# Nanobody variants at a helix-and-loop surface of a DUF3137 protein

The nanobody (VHH) described here covered a surface of a DUF3137 domain-containing protein from Saprospirales made up of a short helical stretch, neighbouring loops and the C-terminal end of the sequence shown. Every structure and binding outcome below was computed rather than measured.

Target sequence: MPYSSRPIQLKNVAYELGMEYQAEDTWGLHTMLKDFKLFSRGGRRKITNLLSRKDGMLELDVRIFDYRFAVSTGKSARVFKQTVFYVQSKRLGLPQFLMKPETFFHKMGAWLGMDDIDFERYPKFSGQYLLKGDDEGYIRASFNEGVLQFFTIEKNWTMEGLNYYLILYRKNQLLLPSQIVDFYKKGMQLHQLLMAEGPG

Starting nanobody: DVQLVESGGGLVQAGGSLRLSCAASGFTVNDYYMYWGRQAPGKGREWVSGIYPNTDNTAYAKSVKGRFTISRDNAKNTLYLQMNNLKPEDTALYYCARVERIEPGGAYWGQGTQVTVSS

Structure prediction before any mutation:
């Protein structure tokens, strides 16, 4: 064939990354992630094309997958599909937060007193992203200079953190199989920047 | 045991000043992100100011910038909040917090000290 289907191409990417491939989620990953905003929205939720690797030496669980959900729009439904990077790590003691691209209306809302966590020393970050969560002090501790600088350069990402879990995606964007290796590298870089420094 | 004890609150007239202290034991203040928060009656908790570990990098809520100054004294293992030009809307229970990022993560708070600003 002159080209391969998405599942076949993603299986090959999994091999390239030293990851396992599963066509569908058989381990209940969706249920484990229900506390994230992405996985609590809409219905008919499905995880497909799951790439995964557990690293016992680094105590990491890394996954990349396609995720879809549907939102009712009256007589029909709109389907959202995006590629998600996920990492679980003991070194991610994260507060509950949601970071997403700032829109024109979000900027208007901030001028009208809507809550948003801004960083005075990083006006480009604050102009590009809306950041919210339950504990602003804890969130500010987690968003160090490295993280803020990364997102000054990297645009249009959505990121959620909670306890030992981090997810990263672009809303309603499935990545091409050729983009997955770079996506993995960006996700792992973010994990390193967000990691709490700890003994050995 | 980790302990945070706030002091220095009280009743003060608008325009006045107070310095809050947060005496810490069981850990080294300079090694952690530390912050002051406050809670006015009937309202949720509000972040006021924070200071990063091992640096003098500080940050302030918009409502207090220019009036409040966070600092720490490593010899006394104590965090401070200098509050100047106090306003009635600054009336709240003020608490300090230590952020723990390693399993299990969380913020650890003191019991707080009351600040009441009369008009």
């Amino acid at each position: 064939m002159p080209y391969s289907s998405r599942p076949i191409q993603l299986k090959n990417v999994a091999y390239e990354l030293g990851m396992e491939y599963q066509a569908e989620d058989t381990w209940g990953l969706h249920t484990m992630l229900k506390d994230f905003k992405l996985f609590s929205r809409g219905g008919r939720r499905k995880i497909t094309n799951l790439l995964s690797r557990k690293d016992g030496m680094l105590e990491l669980d890394v996954r990349i997958f396609d995720y879809r959900f549907a939102v009712s729009t009256g007589k029909s439904a709109r389907v959202f599909k995006q590629t998600v990077f996920y990492v679980q790590s003991k070194r991610l003691g994260l507060p509950q937060f949601l970071m997403k691209p700032e829109t024109f209306f979000h900027k208007m809302g901030a001028w009208l007193g809507m809550d948003d966590i801004d960083f005075e020393r990083y006006p480009k970050f604050s102009g590009q992203y809306l950041l919210k969560g339950d504990d602003e002090g804890y969130i500010r501790a987690s968003f160090n200079e490295g993280v803020l600088q990364f997102f000054t350069i990297e645009k249009n990402w959505t990121m959620e953190g909670l306890n030992y879990y981090l997810i990263l995606y672009r809303k309603n964007q499935l990545l091409l199989p050729s983009q997955i290796v770079d996506f993995y590298k960006k996700g792992m870089q973010l994990h390193q920047l967000l990691m709490a420094e700890g003994p050995g | 045991d980790v302990q945070l004890v706030e002091s220095g609150g009280g009743l003060v007239q608008a325009g006045g000043s107070l310095r809050l202290s947060c005496a810490a034991s069981g850990f080294t203040v300079n090694d952690y992100y530390m912050y002051w928060g406050r809670q006015a009656p009937g309202k949720g908790r509000e972040w006021v100011s924070g200071i990063y570990p091992n640096t003098d990098n500080t940050a302030y809520a918009k409502s207090v910038k220019g009036r409040f100054t966070i600092s720490r004294d490593n010899a006394k293992n104590t965090l401070y909040l200098q509050m100047n030009n106090l306003k009635p809307e600054d009336t709240a229970l003020y608490y300090c917090a230590r952020v723990e990022r390693i399993e299990p993560g969380g913020a650890y708070w003191g019991q707080g000290t009351q600040v009441t600003v009369s008009s």

Numbering is sequential along each chain and follows no antibody scheme. In the starting model, binder Y33 and Y35 (CDR1), W47 (framework) and V99 (CDR3) lay against target residues D135 to A141. CDR3 also reached the adjacent loops, and binder framework residue K65 formed a salt bridge with target E120. Each trial modified the working design, meaning the best variant up to that point, and was compared with it.

## 1. V99F

Due to V99F, the predicted interaction was severely undermined. The valine had rested against target Y138 and A141, whereas the variant could not be placed reliably on the target. A phenyl ring may be too large to fit against this part of the helix. The mutation was not kept.

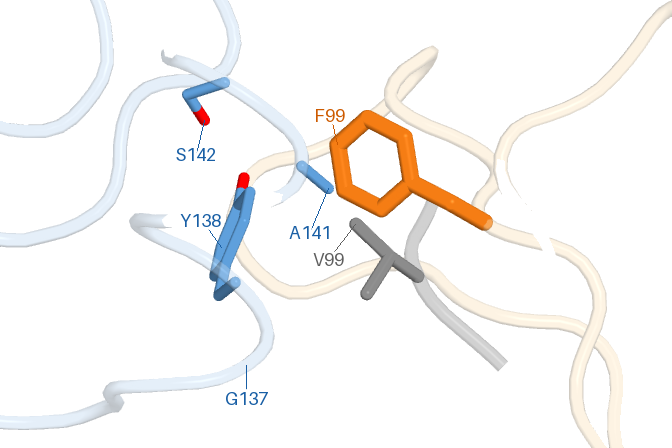
V99F near target G137, Y138, A141 and S142, with the old side chain gray, the new one orange and target residues blue. In every panel, a dashed line is a polar contact in that particular model; the text follows the consensus of the predictions, so the two can differ.

## 2. I102R/P104K

Under the I102R/P104K variant, interaction with the target was predicted to be favoured. In CDR3, I102 had contacted target A196, while R102 lay against target P199. P104 had only grazed target Y164, but K104 rested on target N163 and Y164 and hydrogen-bonded to the latter through its backbone. Binder R101 lost its backbone pairing with target G93, and binder E103 its contact with Y164.

Long, flexible polar side chains may suit these loops, although neither mutation was tested alone. Both were carried forward.

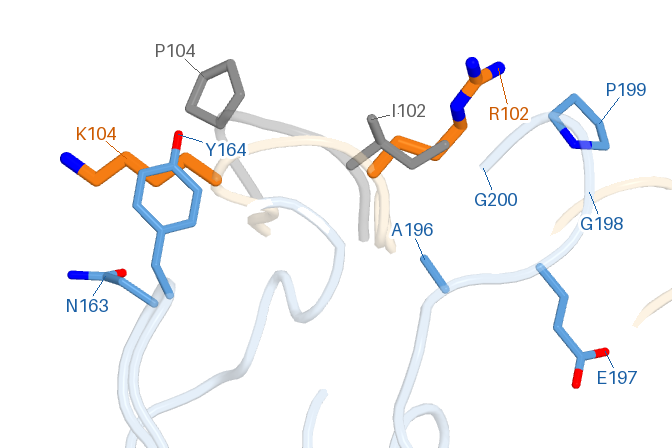
I102R/P104K with target N163, Y164 and A196 to G200.

## 3. Y33F

Variant Y33F behaved as a compromised binder in the prediction. Phenylalanine met target G137 and A141 just as tyrosine had, so the contacts did not explain the cost of removing the hydroxyl. Y33 was retained.

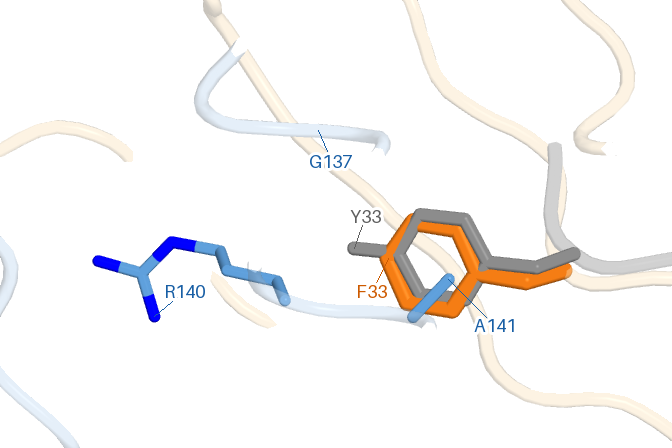
Y33F with target G137, R140 and A141.

## 4. Y35L/V99M

Incorporating Y35L/V99M was predicted to reduce affinity sharply, and no dependable bound arrangement emerged. Y35 had hydrogen-bonded to target D135 and touched G137, while V99 had contacted target Y138 and A141. A leucine side chain cannot form that bond, and methionine is longer than valine, so either change could have contributed. Both were discarded.

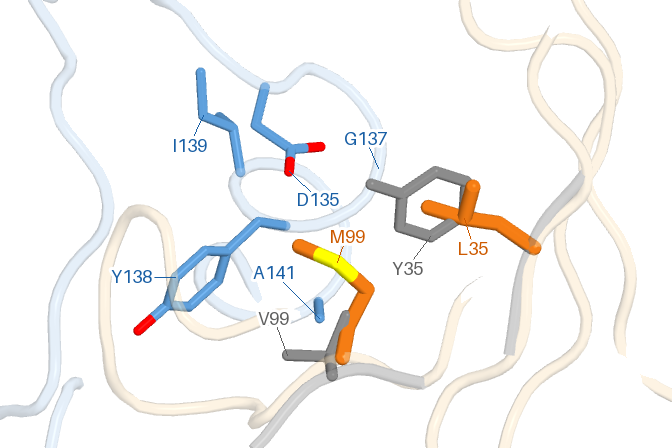
Y35L/V99M laid onto the earlier design's pose, with target D135, G137, Y138 and A141.

## 5. Y33I/G105M

On this prediction, Y33I/G105M would make binding much weaker. The Y33 ring had covered target G137 and A141, and CDR3 residue G105 had lightly brushed target G93 and Y138. The variant's position on the target was uncertain. Loss of the ring and crowding within CDR3 were both plausible causes, and neither mutation was kept.

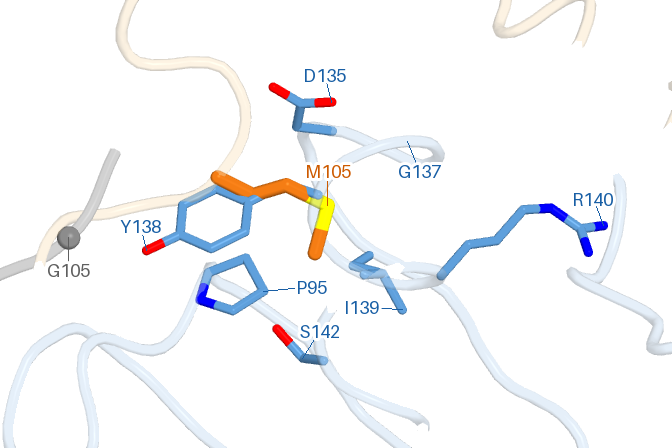
G105M laid onto the earlier design's pose, with target residues including P95, D135, Y138 and S142.

## 6. A107T

Due to A107T, the modelled interaction was greatly reinforced. The CDR3 alanine had scarcely reached target D135 and Y138, whereas threonine hydrogen-bonded to D135. Its larger, branched side chain may fit better beside the start of the helix, though this comparison could not separate shape from hydrogen bonding. A107T joined I102R/P104K in the working design.

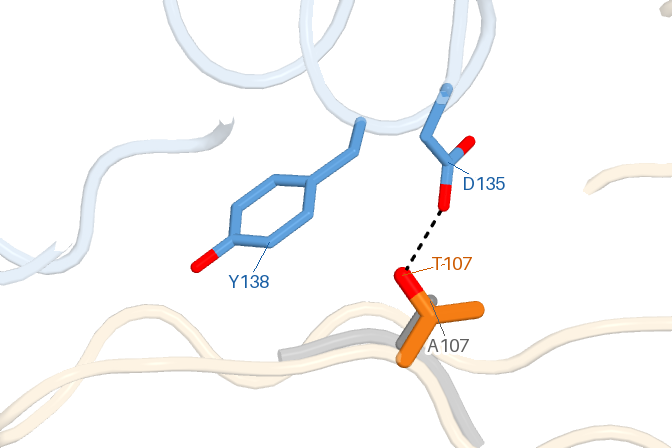
A107T with target D135 and Y138.

## 7. Y33W/E103T

Under the Y33W/E103T variant, interaction with the target was predicted to be disfavoured. W33 kept contact with target A141 and hydrogen-bonded to the G137 backbone, but lacked the backbone pairing with target G200 that Y33 made in the working design. In CDR3, the backbone pairing of E103 with target K90 gave way to glancing contacts with target K90, G93 and Y164.

Binder Y52 (CDR2) also lost a hydrogen bond to the target R140 backbone, and binder R101 its contact with target S142. These losses may have outweighed the new bond, and the pair was dropped.

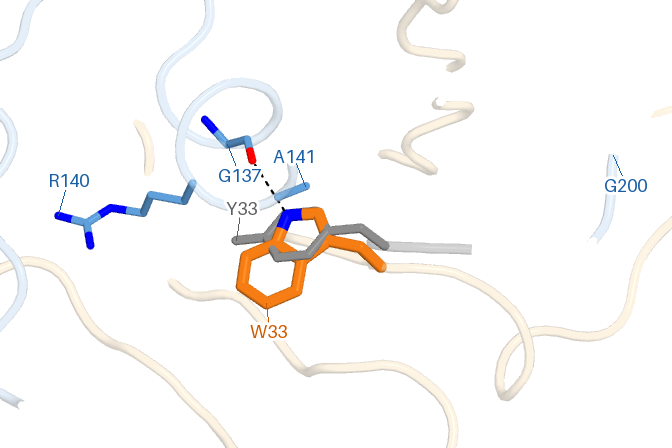
Y33W with target G137, R140, A141 and G200.

## 8. G106Q/T107S

Variant G106Q/T107S was modelled as a poorer binder. Serine preserved the hydrogen bond to target D135, but Q106 lost the one that the CDR3 glycine backbone had made to target Y138. The bond from binder Y52 to target R140 also disappeared. Reduced loop flexibility or the missing threonine methyl could have been responsible. Neither mutation was adopted.

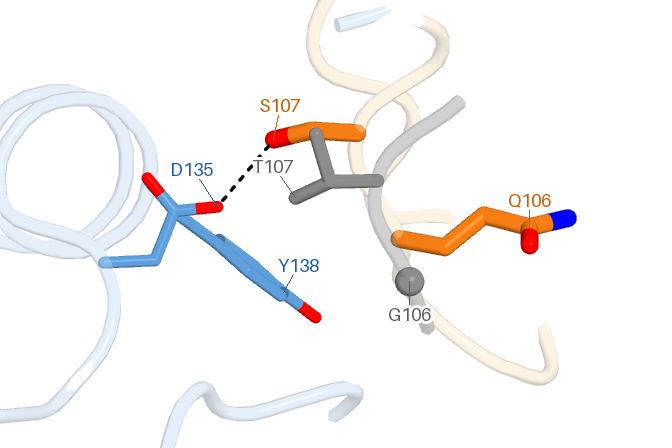
G106Q/T107S with target D135 and Y138.

## 9. T107V

Incorporating T107V was predicted to leave affinity about the same. Valine exchanged the hydrogen bond to target D135 for contact with target Y138, and binder R102 gained contacts with target A196 and G198. Binder Y52 and E100 lost their hydrogen bonds to target R140 and Y138, respectively, and binder K104 its contact with target N163.

Since valine and threonine are similar in shape, a small β-branched side chain may matter more here than the bond to D135. The working design kept T107.

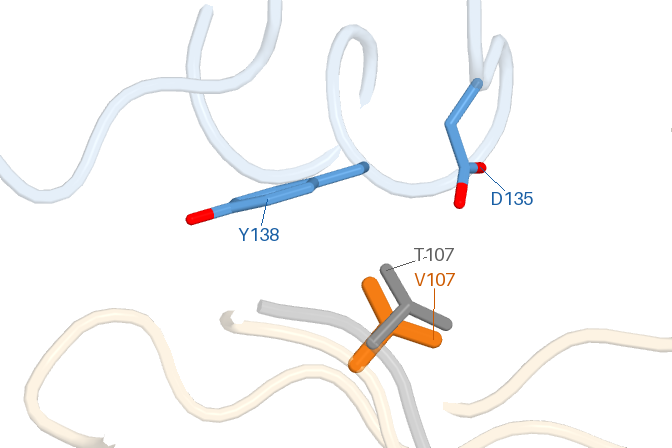
T107V with target D135 and Y138.

## 10. V99H/G105V

On this prediction, V99H/G105V would make binding far weaker. No reliable complex was obtained, so the new contacts were unknown. Histidine put a polar ring where valine had met target Y138 and A141, and V105 added bulk where glycine had skirted target G93 and Y138. Either might have unseated CDR3, and both were set aside.

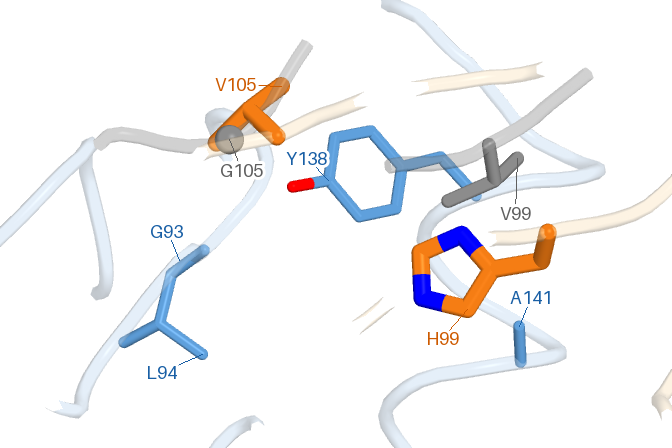
V99H/G105V with target G93, L94, Y138 and A141.

## 11. V99T

Due to V99T, the computed interaction was strongly undermined. Threonine still contacted target Y138 and A141, while binder Y32 gained contact with target G200 and binder Y52 lost its bond to target R140. With side-chain shape nearly unchanged, the likely cost was burying a hydroxyl against a nonpolar patch. V99 was retained.

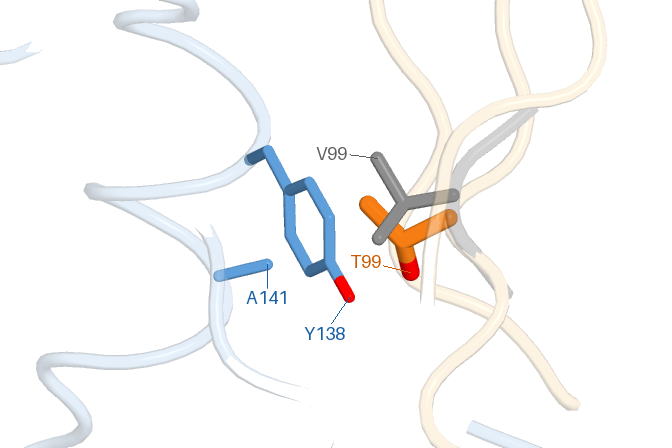
V99T with target Y138 and A141.

## 12. G106H

Variant G106H behaved as a compromised binder in the model. The backbone hydrogen bond to target Y138 was reduced to a marginal contact, although binder N57 gained a hydrogen bond to target R121. Glycine may allow a close approach to Y138 that a bulky side chain hinders. The mutation was not kept.

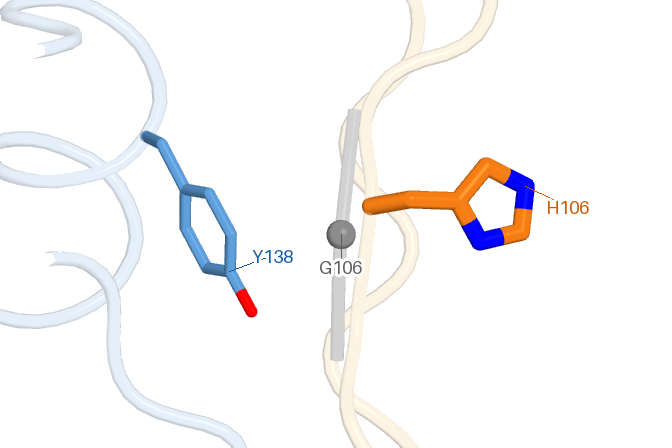
G106H with target Y138.

## 13. Y33V/G105D

Incorporating Y33V/G105D was expected to reduce affinity greatly. V33 reached target A141 but lost the tyrosine's contact with G137 and backbone pairing with G200. D105 only skimmed target Y138 and N163, leaving its charge without an evident partner. The nanobody shifted on the target, and binder E100 and G106 lost their backbone hydrogen bonds to Y138. The effect could not be assigned to either mutation, and both were discarded.

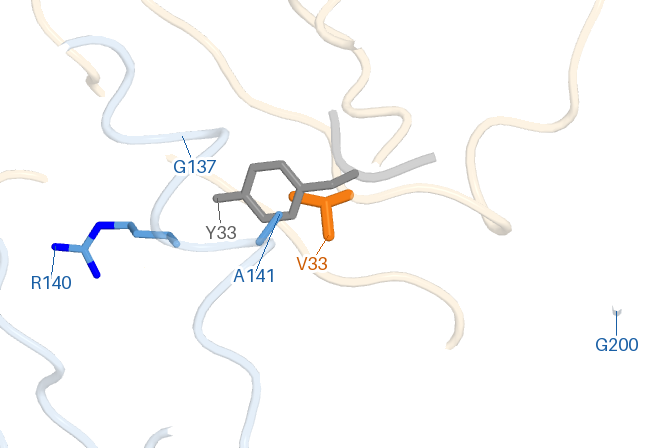
Y33V with target G137, R140, A141 and G200.

## 14. R101W

On this prediction, R101W would make binding much weaker. In the working design, this CDR3 arginine hydrogen-bonded to the backbones of target G93 and L194, paired its own backbone with target G93 and P199, and lay against target Y138, S142, A196 and G200. Tryptophan kept only the G93 backbone pairing and the A196 contact, while adding contact with target E197. Binder Y32, E100 and K104 also lost their respective interactions with target P199, Y138 and N163.

A rigid indole probably cannot bridge separate backbone carbonyls as a guanidinium group can. R101 was retained.

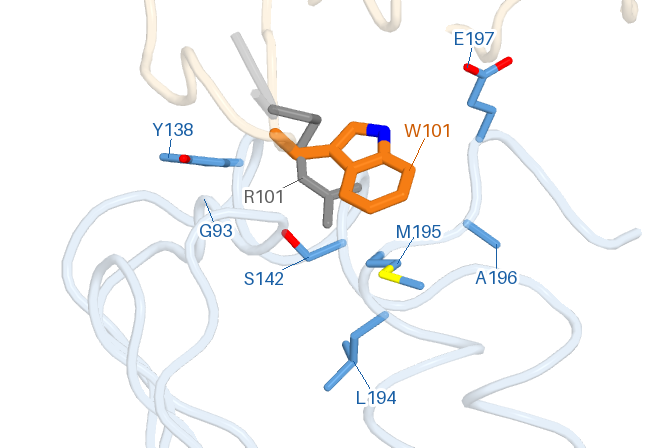
R101W with target G93, Y138, S142 and L194 to E197.

## 15. K104Y/G106S

Due to K104Y/G106S, the predicted interaction was undermined. Y104 stayed against target Y164 but lacked the lysine's contact with N163. S106 preserved the backbone hydrogen bond to target Y138, and binder R102 gained contact with target G198. These modest changes did not clearly explain the result, and neither mutation was carried forward.

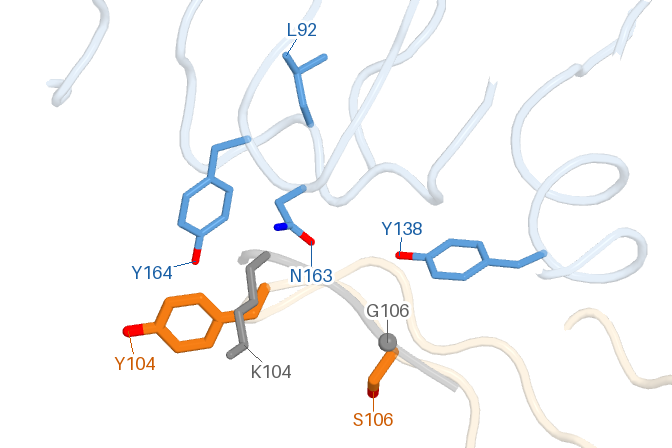
K104Y/G106S with target L92, Y138, N163 and Y164.

## 16. V99I/R101S

Under the V99I/R101S variant, interaction with the target was predicted to be heavily disfavoured. I99 touched target Y138 but no longer A141, and S101 made no persistent contact. The nanobody moved, bringing binder Y33 against target R140 and binder N57 against target R121. Binder Y52, E100 and K104 lost their respective interactions with target R140, Y138 and N163.

Serine was probably too short to replace arginine, though the extra bulk of isoleucine may also have contributed. The pair was dropped.

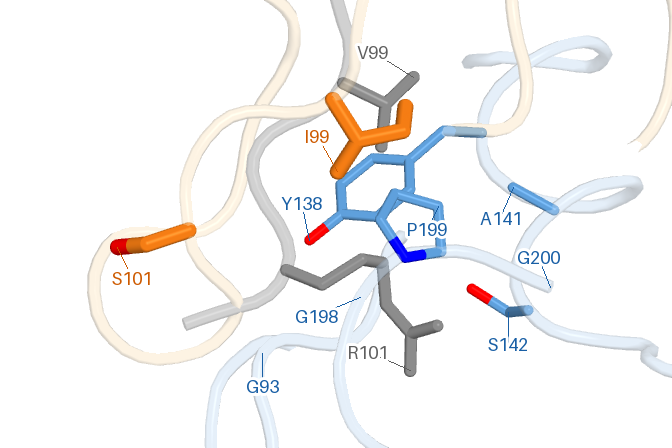
V99I/R101S with target G93, Y138, A141, S142 and G198 to G200.

## 17. Y33M/G106F

Variant Y33M/G106F was modelled as a severely compromised binder. M33 retained contact with target A141 but not G137 or G200, and F106 lost the backbone hydrogen bond to target Y138. Binder N57 gained a hydrogen bond to target R121, while binder Y52, E100 and K104 lost the same interactions as in trial 16. Poorer coverage of the helix and crowding near Y138 may both have mattered. Neither mutation was kept.

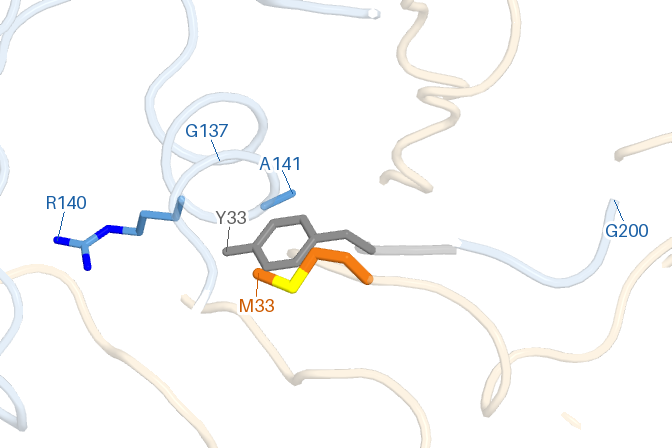
Y33M with target G137, R140, A141 and G200.

## 18. Y35H

Incorporating Y35H was predicted to reduce affinity. Histidine remained against target G137 but lost the hydrogen bond to D135, presumably because it is shorter than tyrosine. Binder E100 also lost its backbone bond to target Y138. Y35 was retained.

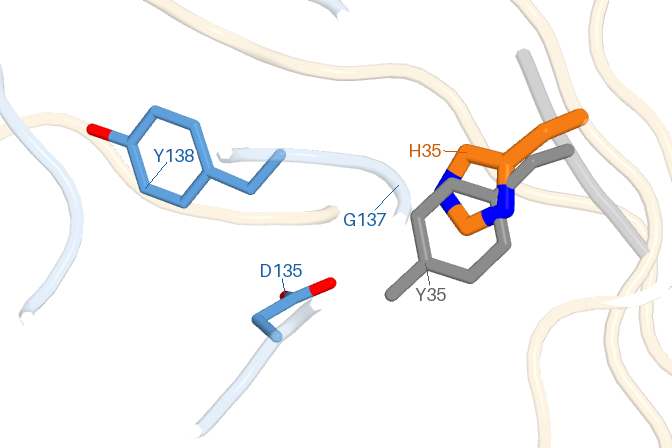
Y35H with target D135, G137 and Y138.

## Highest-ranked design

The best variant carried I102R/P104K/A107T. It was predicted to bind far better than the starting nanobody, with moderate confidence in the modelled interface.

Final nanobody: DVQLVESGGGLVQAGGSLRLSCAASGFTVNDYYMYWGRQAPGKGREWVSGIYPNTDNTAYAKSVKGRFTISRDNAKNTLYLQMNNLKPEDTALYYCARVERREKGGTYWGQGTQVTVSS

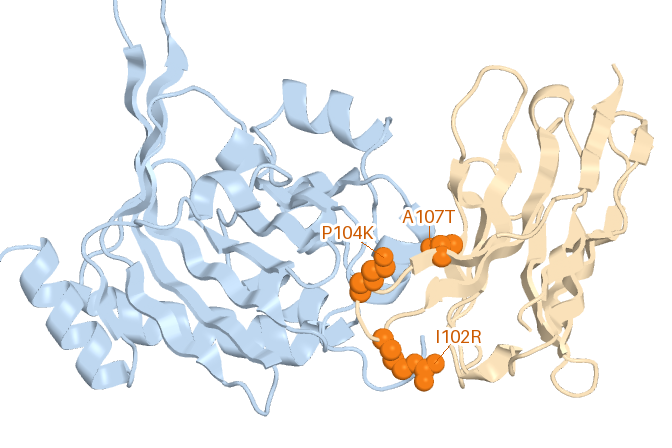
The whole final complex, with the target pale blue, the binder pale orange and side chains that differ from the start as orange spheres.

## What the predictions favoured

At the target helix, the predictions favoured a close fit. Binder position 99 needed a compact, nonpolar valine against target Y138 and A141. Tyrosine was preferred at binder position 33, over target G137 and A141, and at position 35, where it reached target D135. Glycine suited binder position 106 beside Y138, and a small β-branched residue, threonine or valine, suited position 107.

Toward the target loops, the predictions favoured arginine at binder position 101, linking the backbones of target G93 and L194. Binder R102 and K104 were favoured as a pair, the former against target P199 and the latter against target N163 and Y164.

The predictions argued against a bulky or polar residue at binder position 99, a large side chain at 106, and replacement of Y33, Y35 or R101. Binder G105 also appeared best left alone, although it was only ever changed alongside another interface residue.